The starting design is an 84-residue helical minibinder set against the strands and loops of an AraC-type arabinose-binding/dimerisation domain-containing protein from Bacillota. All structures and binding outcomes here are computed, not measured.

Target sequence: MVEQIFKLTGGNDKVVEKVILDENLHYMHVIINQSDGFPEHFTNAVVYMTVVRGIVSLKLSDQDYYAYPAGTVLKIPINTKMVLNNFNPETLELILIKAPPPAELPE

Starting binder sequence: DLALMKRLFKASPEAQIYYGEMAAKEGPKIAALMIANVFLAVLKEAEKRGGLSEEEMIKLFDKLAKEEREKRAKNMKENAKKLQ

Here is the predicted structure of the unmutated complex.
């Protein structure tokens, strides 16, 4: 078959998975529940983030937290300071695409 | 209800600690939201059990606030590099 097929983990259990890692992009899938999140870091690529369900709370650069509901797509520049949280009781599900992928590989 | 939530919060040392930590790290609006989420969890459990006394709700609120604070700290540490 010419296509490659990848499956996203379903359900409500926490998941952080790298679904596609190729020369064109990195495709990541995240499911996190209330009081879960990712601490302050800087993006290592341009990030295209889709909120599939739930509400993501993001603190980007020097901005305050903003909440983005399902159906939102964000384009976040490279080297952006980011804090990501689920402050809500609903399960948060995200797709994150880094394109172009991070250029840095270990030595 | 807001009045009940304020009474539970006033009577809960762990909820006050959680609010203080969250307000310092994430600001008072986020801290208030997280306290409200703990309160909603108390109300849901009270409904599930067919009601709870205010004393029972205070104990549950204190317990759940402690659990949420500890869970958040653990989650943030575990996730620190996973998006890189």
């Amino acid at each position: 078959m010419v296509e490659q097929i990848f499956k996203l983990t379903g359900g409500n259990d926490k998941v952080v998975e790298k679904v596609i890692l190729d020369e064109n992009l990195h495709y990541m899938h995240v499911i996190i529940n209330q009081s879960d999140g990712f601490p302050e870091h800087f993006t290592n690529a341009v990030v295209y983030m889709t909120v599939v369900r739930g509400i993501v709370s993001l603190k980007l650069s020097d901005q305050d937290y903003y909440a983005y509901p399902a159906g939102t797509v964000l384009k976040i520049p490279i080297n952006t300071k980011m804090v990501l949280n689920n402050f809500n009781p609903e399960t948060l599900e995200l797709i994150l695409i880094k394109a172009p992928p991070p250029a840095e590989l270990p030595e | 209800d807001l009045a009940l939530m304020k009474r539970l919060f006033k009577a809960s040392p762990e909820a006050q600690i959680y609010y203080g930590e969250m307000a310092a790290k994430e600001g008072p609006k986020i801290a208030a939201l997280m306290i409200a989420n703990v309160f909603l969890a108390v109300l849901k459990e009270a409904e599930k059990r067919g009601g709870l006394s205010e004393e029972e709700m205070i104990k549950l609120f204190d317990k759940l606030a402690k659990e949420e604070r500890e869970k958040r700290a653990k989650n943030m540490k575990e996730n620190a590099k996973k998006l890189q």

From helices 2 and 3, the binder's Glu26, Ile30, Met34 and Asn37 gather around the target's Tyr65, Phe87 and Gln34. Helix 4 runs along the target's Ser35 to Pro39, presenting Glu68, Arg72, Asn75, Met76 and Asn79. The binder's tail, Lys82 to Gln84, reaches the target's Val16, Phe38, Asn44 and Lys98. Each trial is compared with the reference, the best design up to that point.

## Trial 1: Asn79 to Leu

Predicted binding with Asn79 to Leu worsens sharply. On helix 4, the asparagine hydrogen-bonds to the target's Lys14, Asp36 and Gly37 backbone and rests against Phe38. Leucine is similar in size but cannot form those bonds, which probably explains why the binder can no longer be placed reliably.

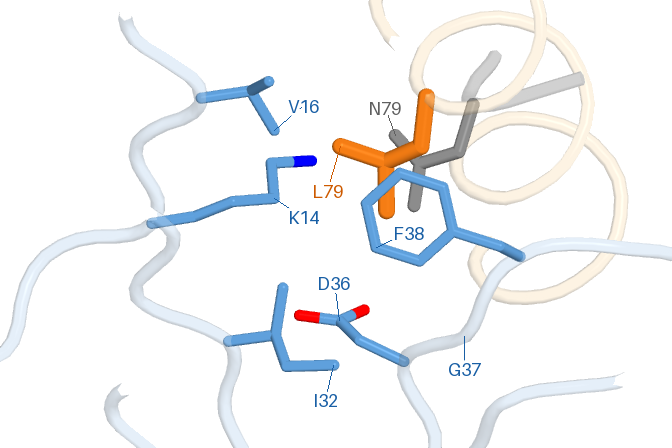
Asn79 to Leu, with the old side chain gray, the new one orange and target residues, including Lys14, Asp36, Gly37 and Phe38, blue. In every panel, a dashed line is a polar contact in that particular model; the text follows the consensus of the predictions, so the two can differ.

## Trial 2: Met22 to Ile

Taken on its own, Met22 to Ile appears to disfavor binding in the model. This helix 2 methionine only grazes the target's Phe87, yet with isoleucine the binder's position becomes uncertain. So slight a contact does not explain the loss.

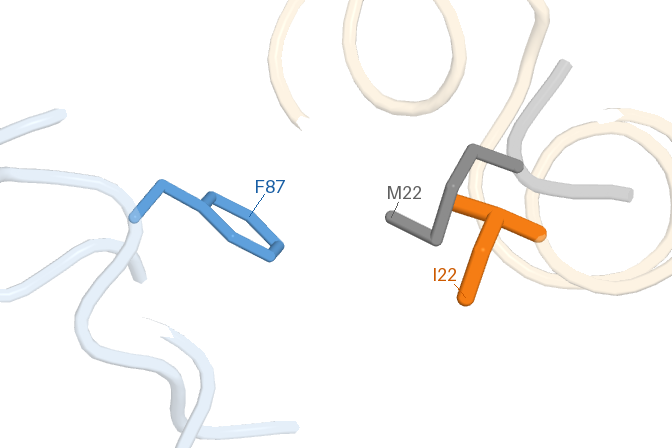
Met22 to Ile, beside the target's Phe87.

## Trial 3: Glu26 to Tyr and Glu68 to Ser

Should Glu26 to Tyr and Glu68 to Ser be made together, recognition of the target is predicted to deteriorate. In the reference, Glu26 hydrogen-bonds to the target's Tyr65, and Glu68 to its Ser35. Both bonds may suffer, but no dependable complex emerges, and this trial cannot divide the blame.

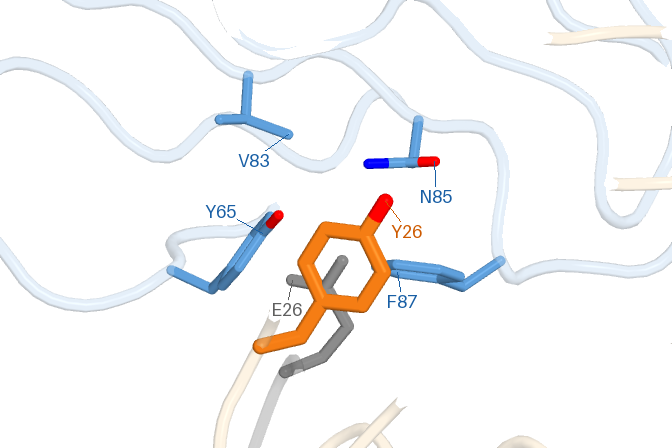
Glu26 to Tyr, with the target's Tyr65, Val83, Asn85 and Phe87.

## Trial 4: Leu83 to Met

After Leu83 to Met, the binder shows a loss in predicted affinity. Methionine preserves this tail position's packing against the target's Phe38 and its backbone bond to Lys98, and also reaches His41. The extra reach does not pay, perhaps because a more flexible chain costs more to hold still.

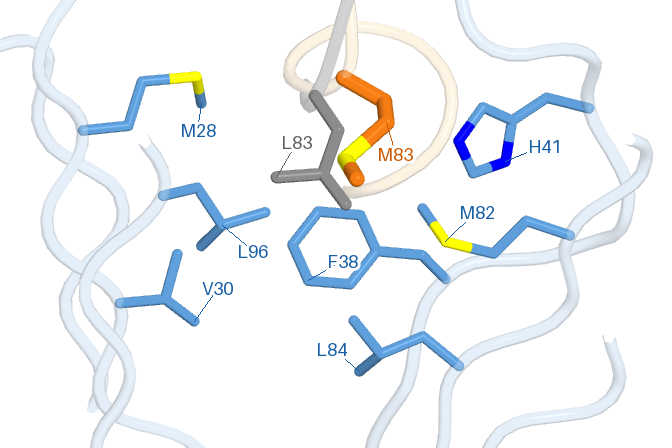
Leu83 to Met, among target residues including Phe38, His41 and Leu96.

## Trial 5: Glu26 to Arg

Swapping Glu26 to Arg is expected to leave a much weaker binder. The glutamate lies against the target's Tyr65 and Phe87 and can accept a hydrogen bond from the tyrosine hydroxyl. Arginine is longer, positive and a donor, a likely mismatch here, and the modelled binder finds no convincing seat.

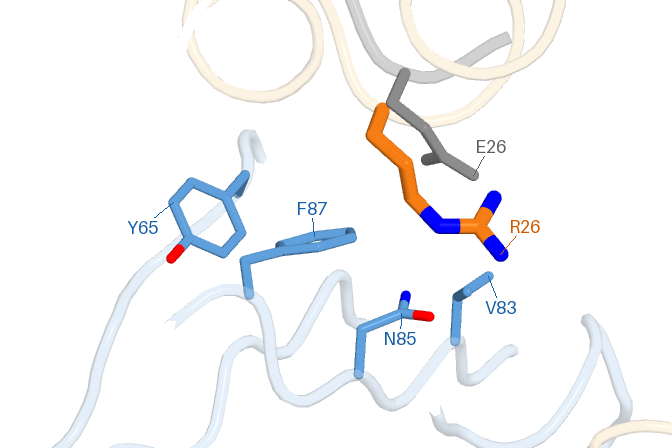
Glu26 to Arg, near the target's Tyr65 and Phe87.

## Trial 6: Met22 to Phe

With Met22 to Phe in place, the target is predicted to be engaged less well than by the reference. The ring turns a glancing contact with the target's Phe87 into real packing, while contacts shift along helix 4 and the tail. Since isoleucine also loses, this position may prefer a slender, unbranched chain.

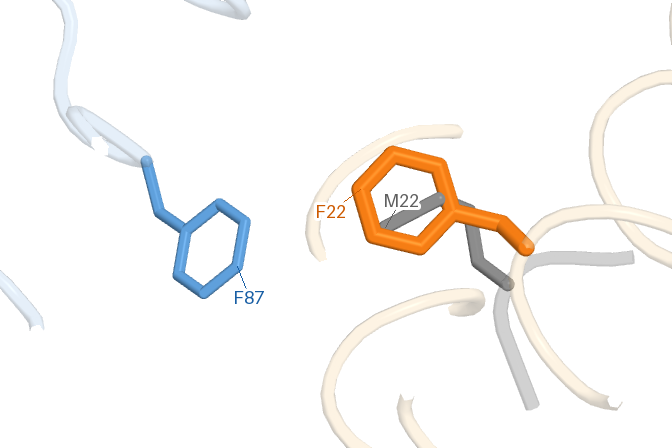
Met22 to Phe, next to the target's Phe87.

## Trial 7: Arg72 to Tyr

Computed binding with Arg72 to Tyr improves, and this design replaces the start as the reference. The tyrosine still lies against the target's Ser35 but gives up arginine's hydrogen bond to Asn85, which the binder's Met76 now touches. A neutral ring may suit this stretch of helix 4 better than a long, charged chain.

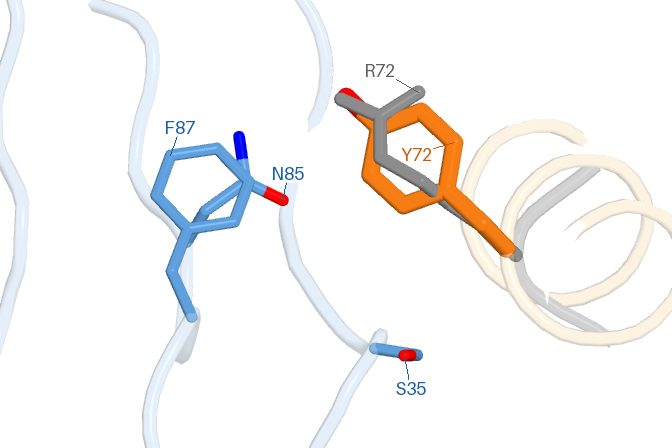
Arg72 to Tyr, with the target's Ser35, Asn85 and Phe87.

## Trial 8: Glu26 to Tyr

Taken alone, Glu26 to Tyr is predicted to disfavor binding. Tyrosine retains the hydrogen bond and packing with the target's Tyr65 and adds packing against Phe87, so the local contacts do not account for the drop. As arginine also loses, the carboxylate itself may matter.

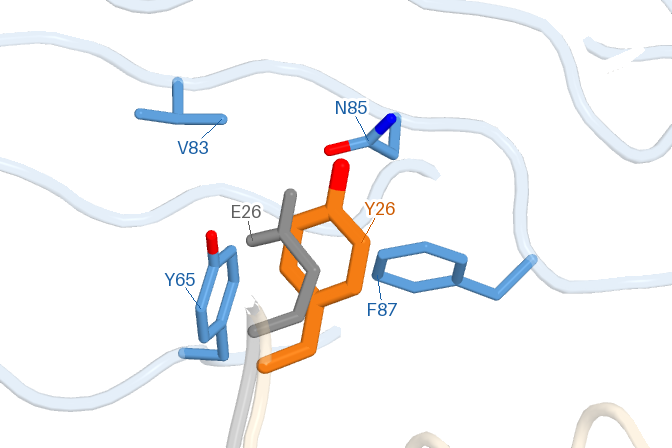
Glu26 to Tyr, alongside the target's Tyr65 and Phe87.

## Trial 9: Glu68 to Gly

Should Glu68 to Gly be made, modelled recognition deteriorates. The hydrogen bond to the target's Ser35 disappears, and glycine makes no lasting contact in its place. Gains elsewhere do not compensate. Glycine also tends to loosen helices, which could add to the cost in helix 4.

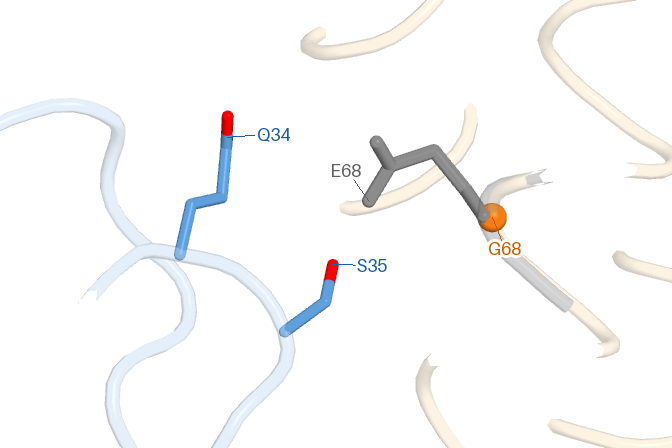
Glu68 to Gly, with the target's Gln34 and Ser35.

## Trial 10: Ala80 to Ser

After Ala80 to Ser, the binder gains predicted affinity, and the swap is carried forward. Either residue, in the loop after helix 4, only brushes the target's Pro39. Elsewhere the binder's Met34 picks up the target's Gln34, while its own Tyr72 and Met76 lose some packing. These shifts offer no clear explanation.

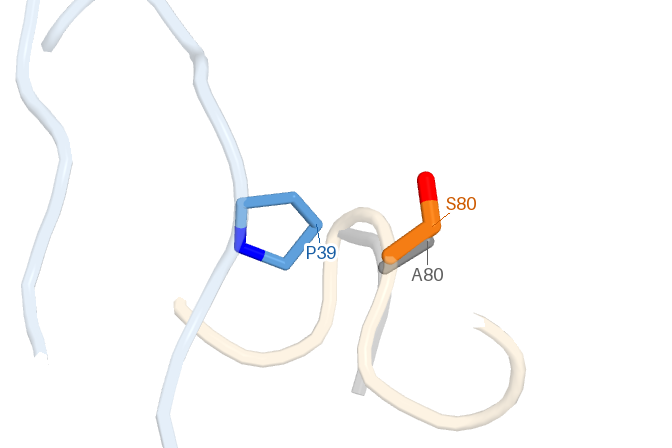
Ala80 to Ser, beside the target's Pro39.

## Trial 11: Met34 to Glu

Swapping Met34 to Glu leaves what is predicted to be a far weaker binder. From helix 3, methionine lies against the target's Gln34 and Phe87; with glutamate, the binding arrangement is unresolved. Pressing a carboxylate against an aromatic ring probably strips it of water for little return.

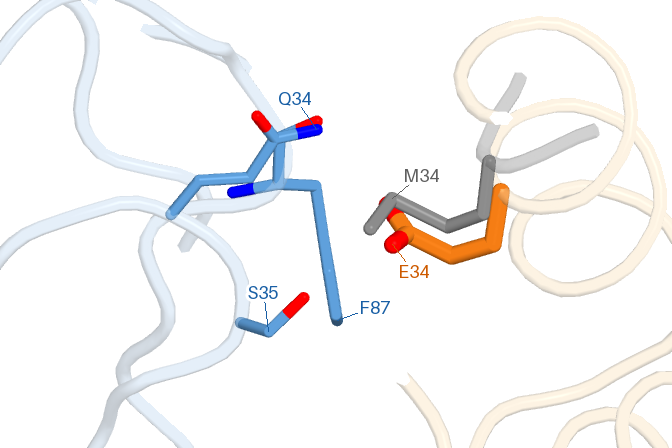
Met34 to Glu, with the target's Gln34, Ser35 and Phe87.

## Trial 12: Leu33 to Gln

With Leu33 to Gln in place, computed engagement of the target is better, making this the new reference. Leucine, on helix 3, hardly reaches the target's Phe87, whereas glutamine hydrogen-bonds to that residue's backbone. With contacts elsewhere unchanged, the amide's polar bonding is the likely source of the gain.

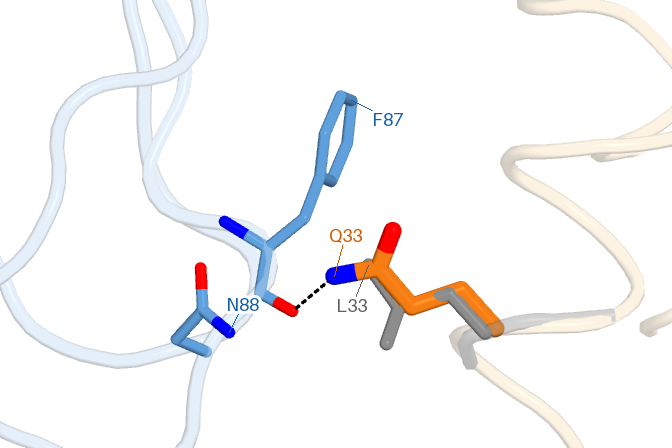
Leu33 to Gln, near the target's Phe87 and Asn88.

## Trial 13: Tyr18 to Leu and Met76 to Lys

Predicted binding with Tyr18 to Leu and Met76 to Lys worsens greatly. Tyr18, on helix 2, just skims the target's Ser35, while Met76, on helix 4, covers its Gly37 and Pro39. The variant has no trustworthy placement. A charge on that nonpolar patch could be responsible, but so could losing the tyrosine.

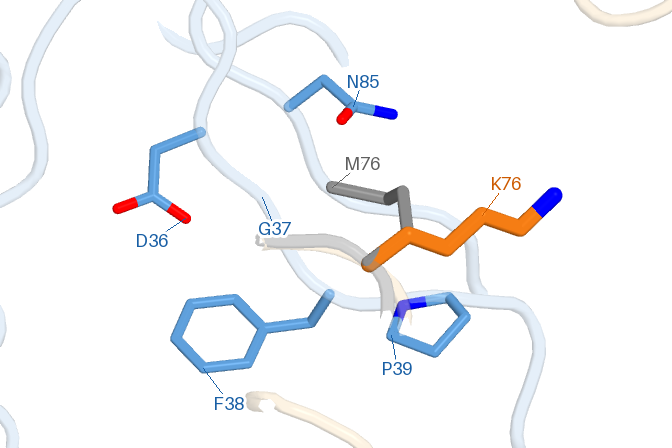
Met76 to Lys, with the target's Asp36 to Pro39 and Asn85.

## Trial 14: Glu68 to Gln

By itself, Glu68 to Gln appears to disfavor binding in the prediction. Both side chains hydrogen-bond to the target's Gln34 and Ser35, and glutamine adds packing against Gln34, though the binder's Leu83 loses the target's Leu96. Every replacement tried at position 68 removes the negative charge, suggesting that the charge contributes.

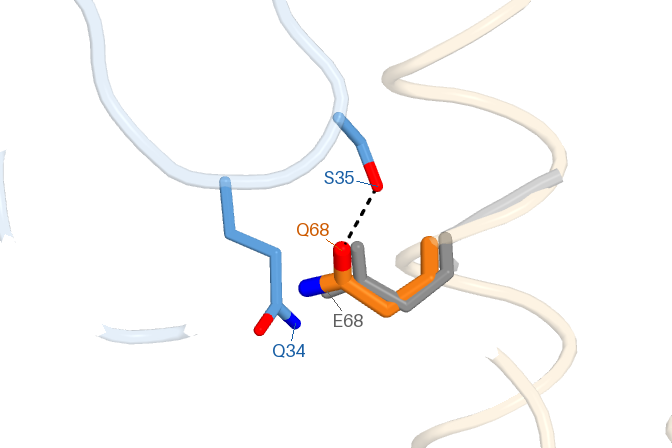
Glu68 to Gln, beside the target's Gln34 and Ser35.

## Trial 15: Tyr72 to Gln

Should Tyr72 to Gln be made, recognition is expected to deteriorate severely. Tyrosine now only skirts the target's Ser35, Asn85 and Phe87, and glutamine stays in faint touch with Ser35 and Phe87. That difference hardly explains so large a loss; the ring's bulk may help support the binder's shape.

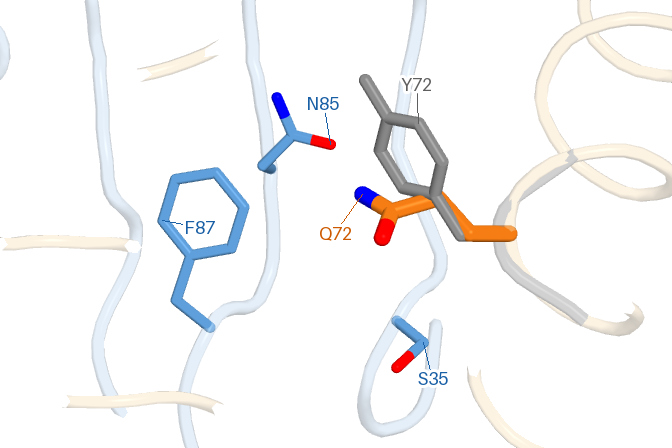
Tyr72 to Gln, with the target's Ser35, Asn85 and Phe87.

## Trial 16: Glu26 to Tyr, revisited

After Glu26 to Tyr, now alongside Gln33 and Ser80, predicted affinity falls far below the reference's. Tyrosine keeps the contacts with the target's Tyr65 and Phe87 and adds Asn85, but the binder's Met34 and Glu68 both let go of the target's Gln34. The larger side chain may disturb how the helices sit.

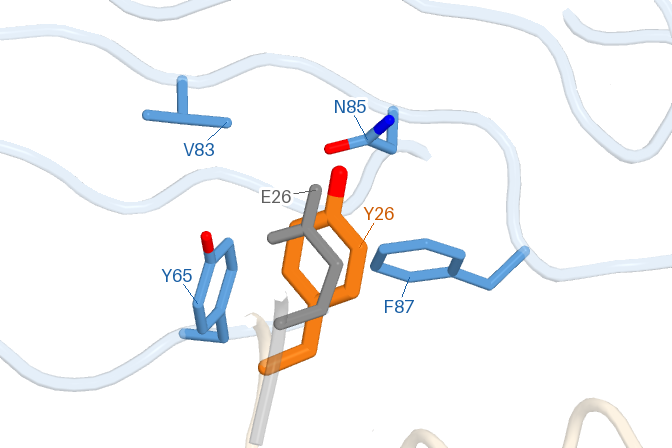
Glu26 to Tyr, among the target's Tyr65, Val83, Asn85 and Phe87.

## Trial 17: Ser80 to Ala and Lys82 to Leu

Swapping Ser80 to Ala and Lys82 to Leu gives a stronger predicted binder, and both are kept. Position 80 remains marginal to the target's Pro39. Leucine spans the target's Val16 and Phe38, where lysine meets only Phe38, although the binder's Leu83 and Gln84 shed some contacts. Better hydrophobic packing is plausible, but this trial isolates neither swap.

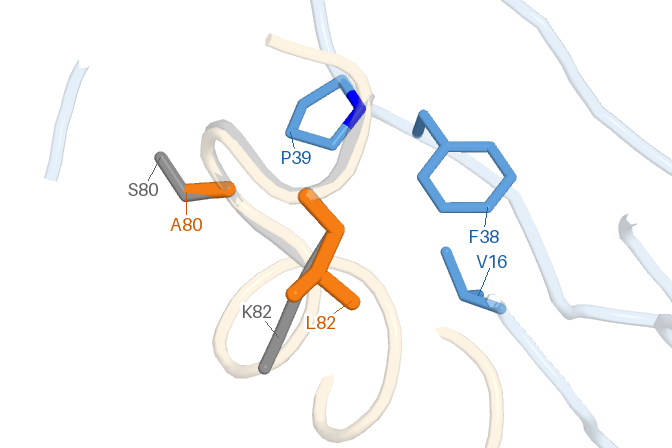
Lys82 to Leu and Ser80 to Ala, with the target's Val16, Phe38 and Pro39.

## Trial 18: Tyr72 to Arg

With Tyr72 to Arg in place, modelled engagement is far worse than the reference's. Arginine recovers its packing against the target's Ser35 and its bond to Asn85. However, the binder's Met34 leaves the target's Gln34, and Leu83 trades its backbone bond to the target's Lys98 for packing against Pro39 and His41. Tyrosine may better preserve the overall fit.

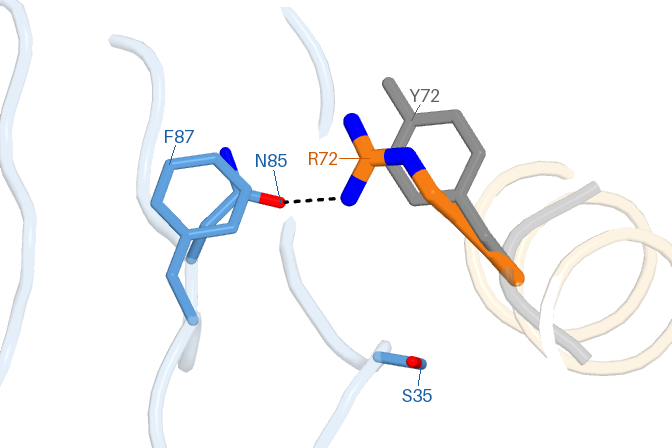
Tyr72 to Arg, near the target's Ser35, Asn85 and Phe87.

## Trial 19: Ile30 to Trp and Asn79 to Arg

Computed binding with Ile30 to Trp and Asn79 to Arg worsens steeply. Ile30, on helix 3, nestles against the target's Tyr65 and Phe87, while Asn79 bonds to its Lys14, Asp36 and Gly37. The variant settles into no clear position. Both replacements are bulkier, and either could crowd its site.

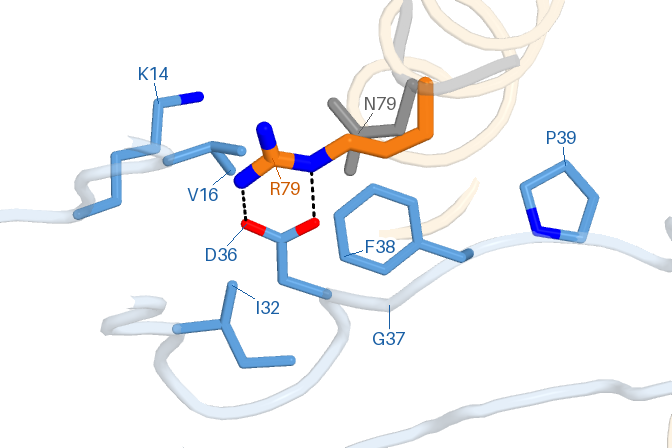
Asn79 to Arg, with target residues including Lys14, Asp36, Gly37 and Phe38.

## The final design and what the target wants

The best design comes from trial 17 and is predicted to bind far better than the start, with a confidently modelled interface. It carries Leu33 to Gln, Arg72 to Tyr and Lys82 to Leu, with position 80 back at alanine.

Final binder sequence: DLALMKRLFKASPEAQIYYGEMAAKEGPKIAAQMIANVFLAVLKEAEKRGGLSEEEMIKLFDKLAKEEREKYAKNMKENAKLLQ

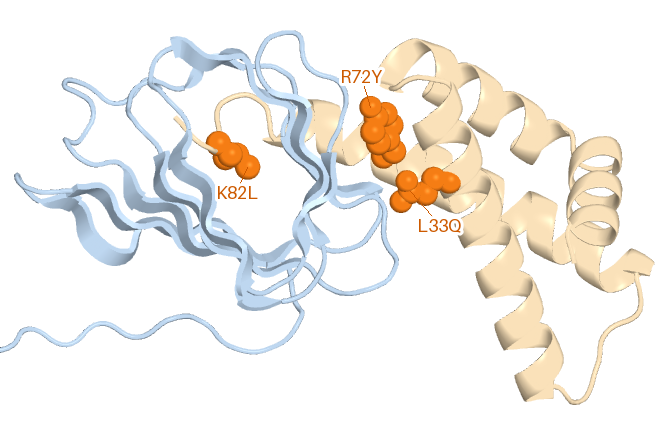
The whole final complex, with the target pale blue, the binder pale orange and side chains that differ from the start as orange spheres.

Around the target's Tyr65 and Phe87, the predictions favor nonpolar packing edged with hydrogen bonds. The binder's Ile30 and Met34 supply the packing, with methionine preferred at nearby position 22. Glu26 bonds to the target's Tyr65, Gln33 and Asn37 bond to its Phe87 backbone, and Gln33 also reaches its Asn88.

Along the target's Gln34 to Pro39, they favor a binder with glutamate at 68 and tyrosine at 72, despite that ring's light contact. Asn75 and Met76 line this stretch, and the small amide of Asn79 links the target's Lys14, Asp36 and Gly37. In the favored tail, leucines at 82 and 83 cover the target's Val16 and Phe38.

The predictions argue against arginine or tyrosine at binder position 26, an acid at 34, loss of the charge at 68 or the ring at 72, and a nonpolar residue at 79. Added contact alone is a poor guide: Phe22, Tyr26 and Met83 each touch more of the target, yet each lowers predicted binding.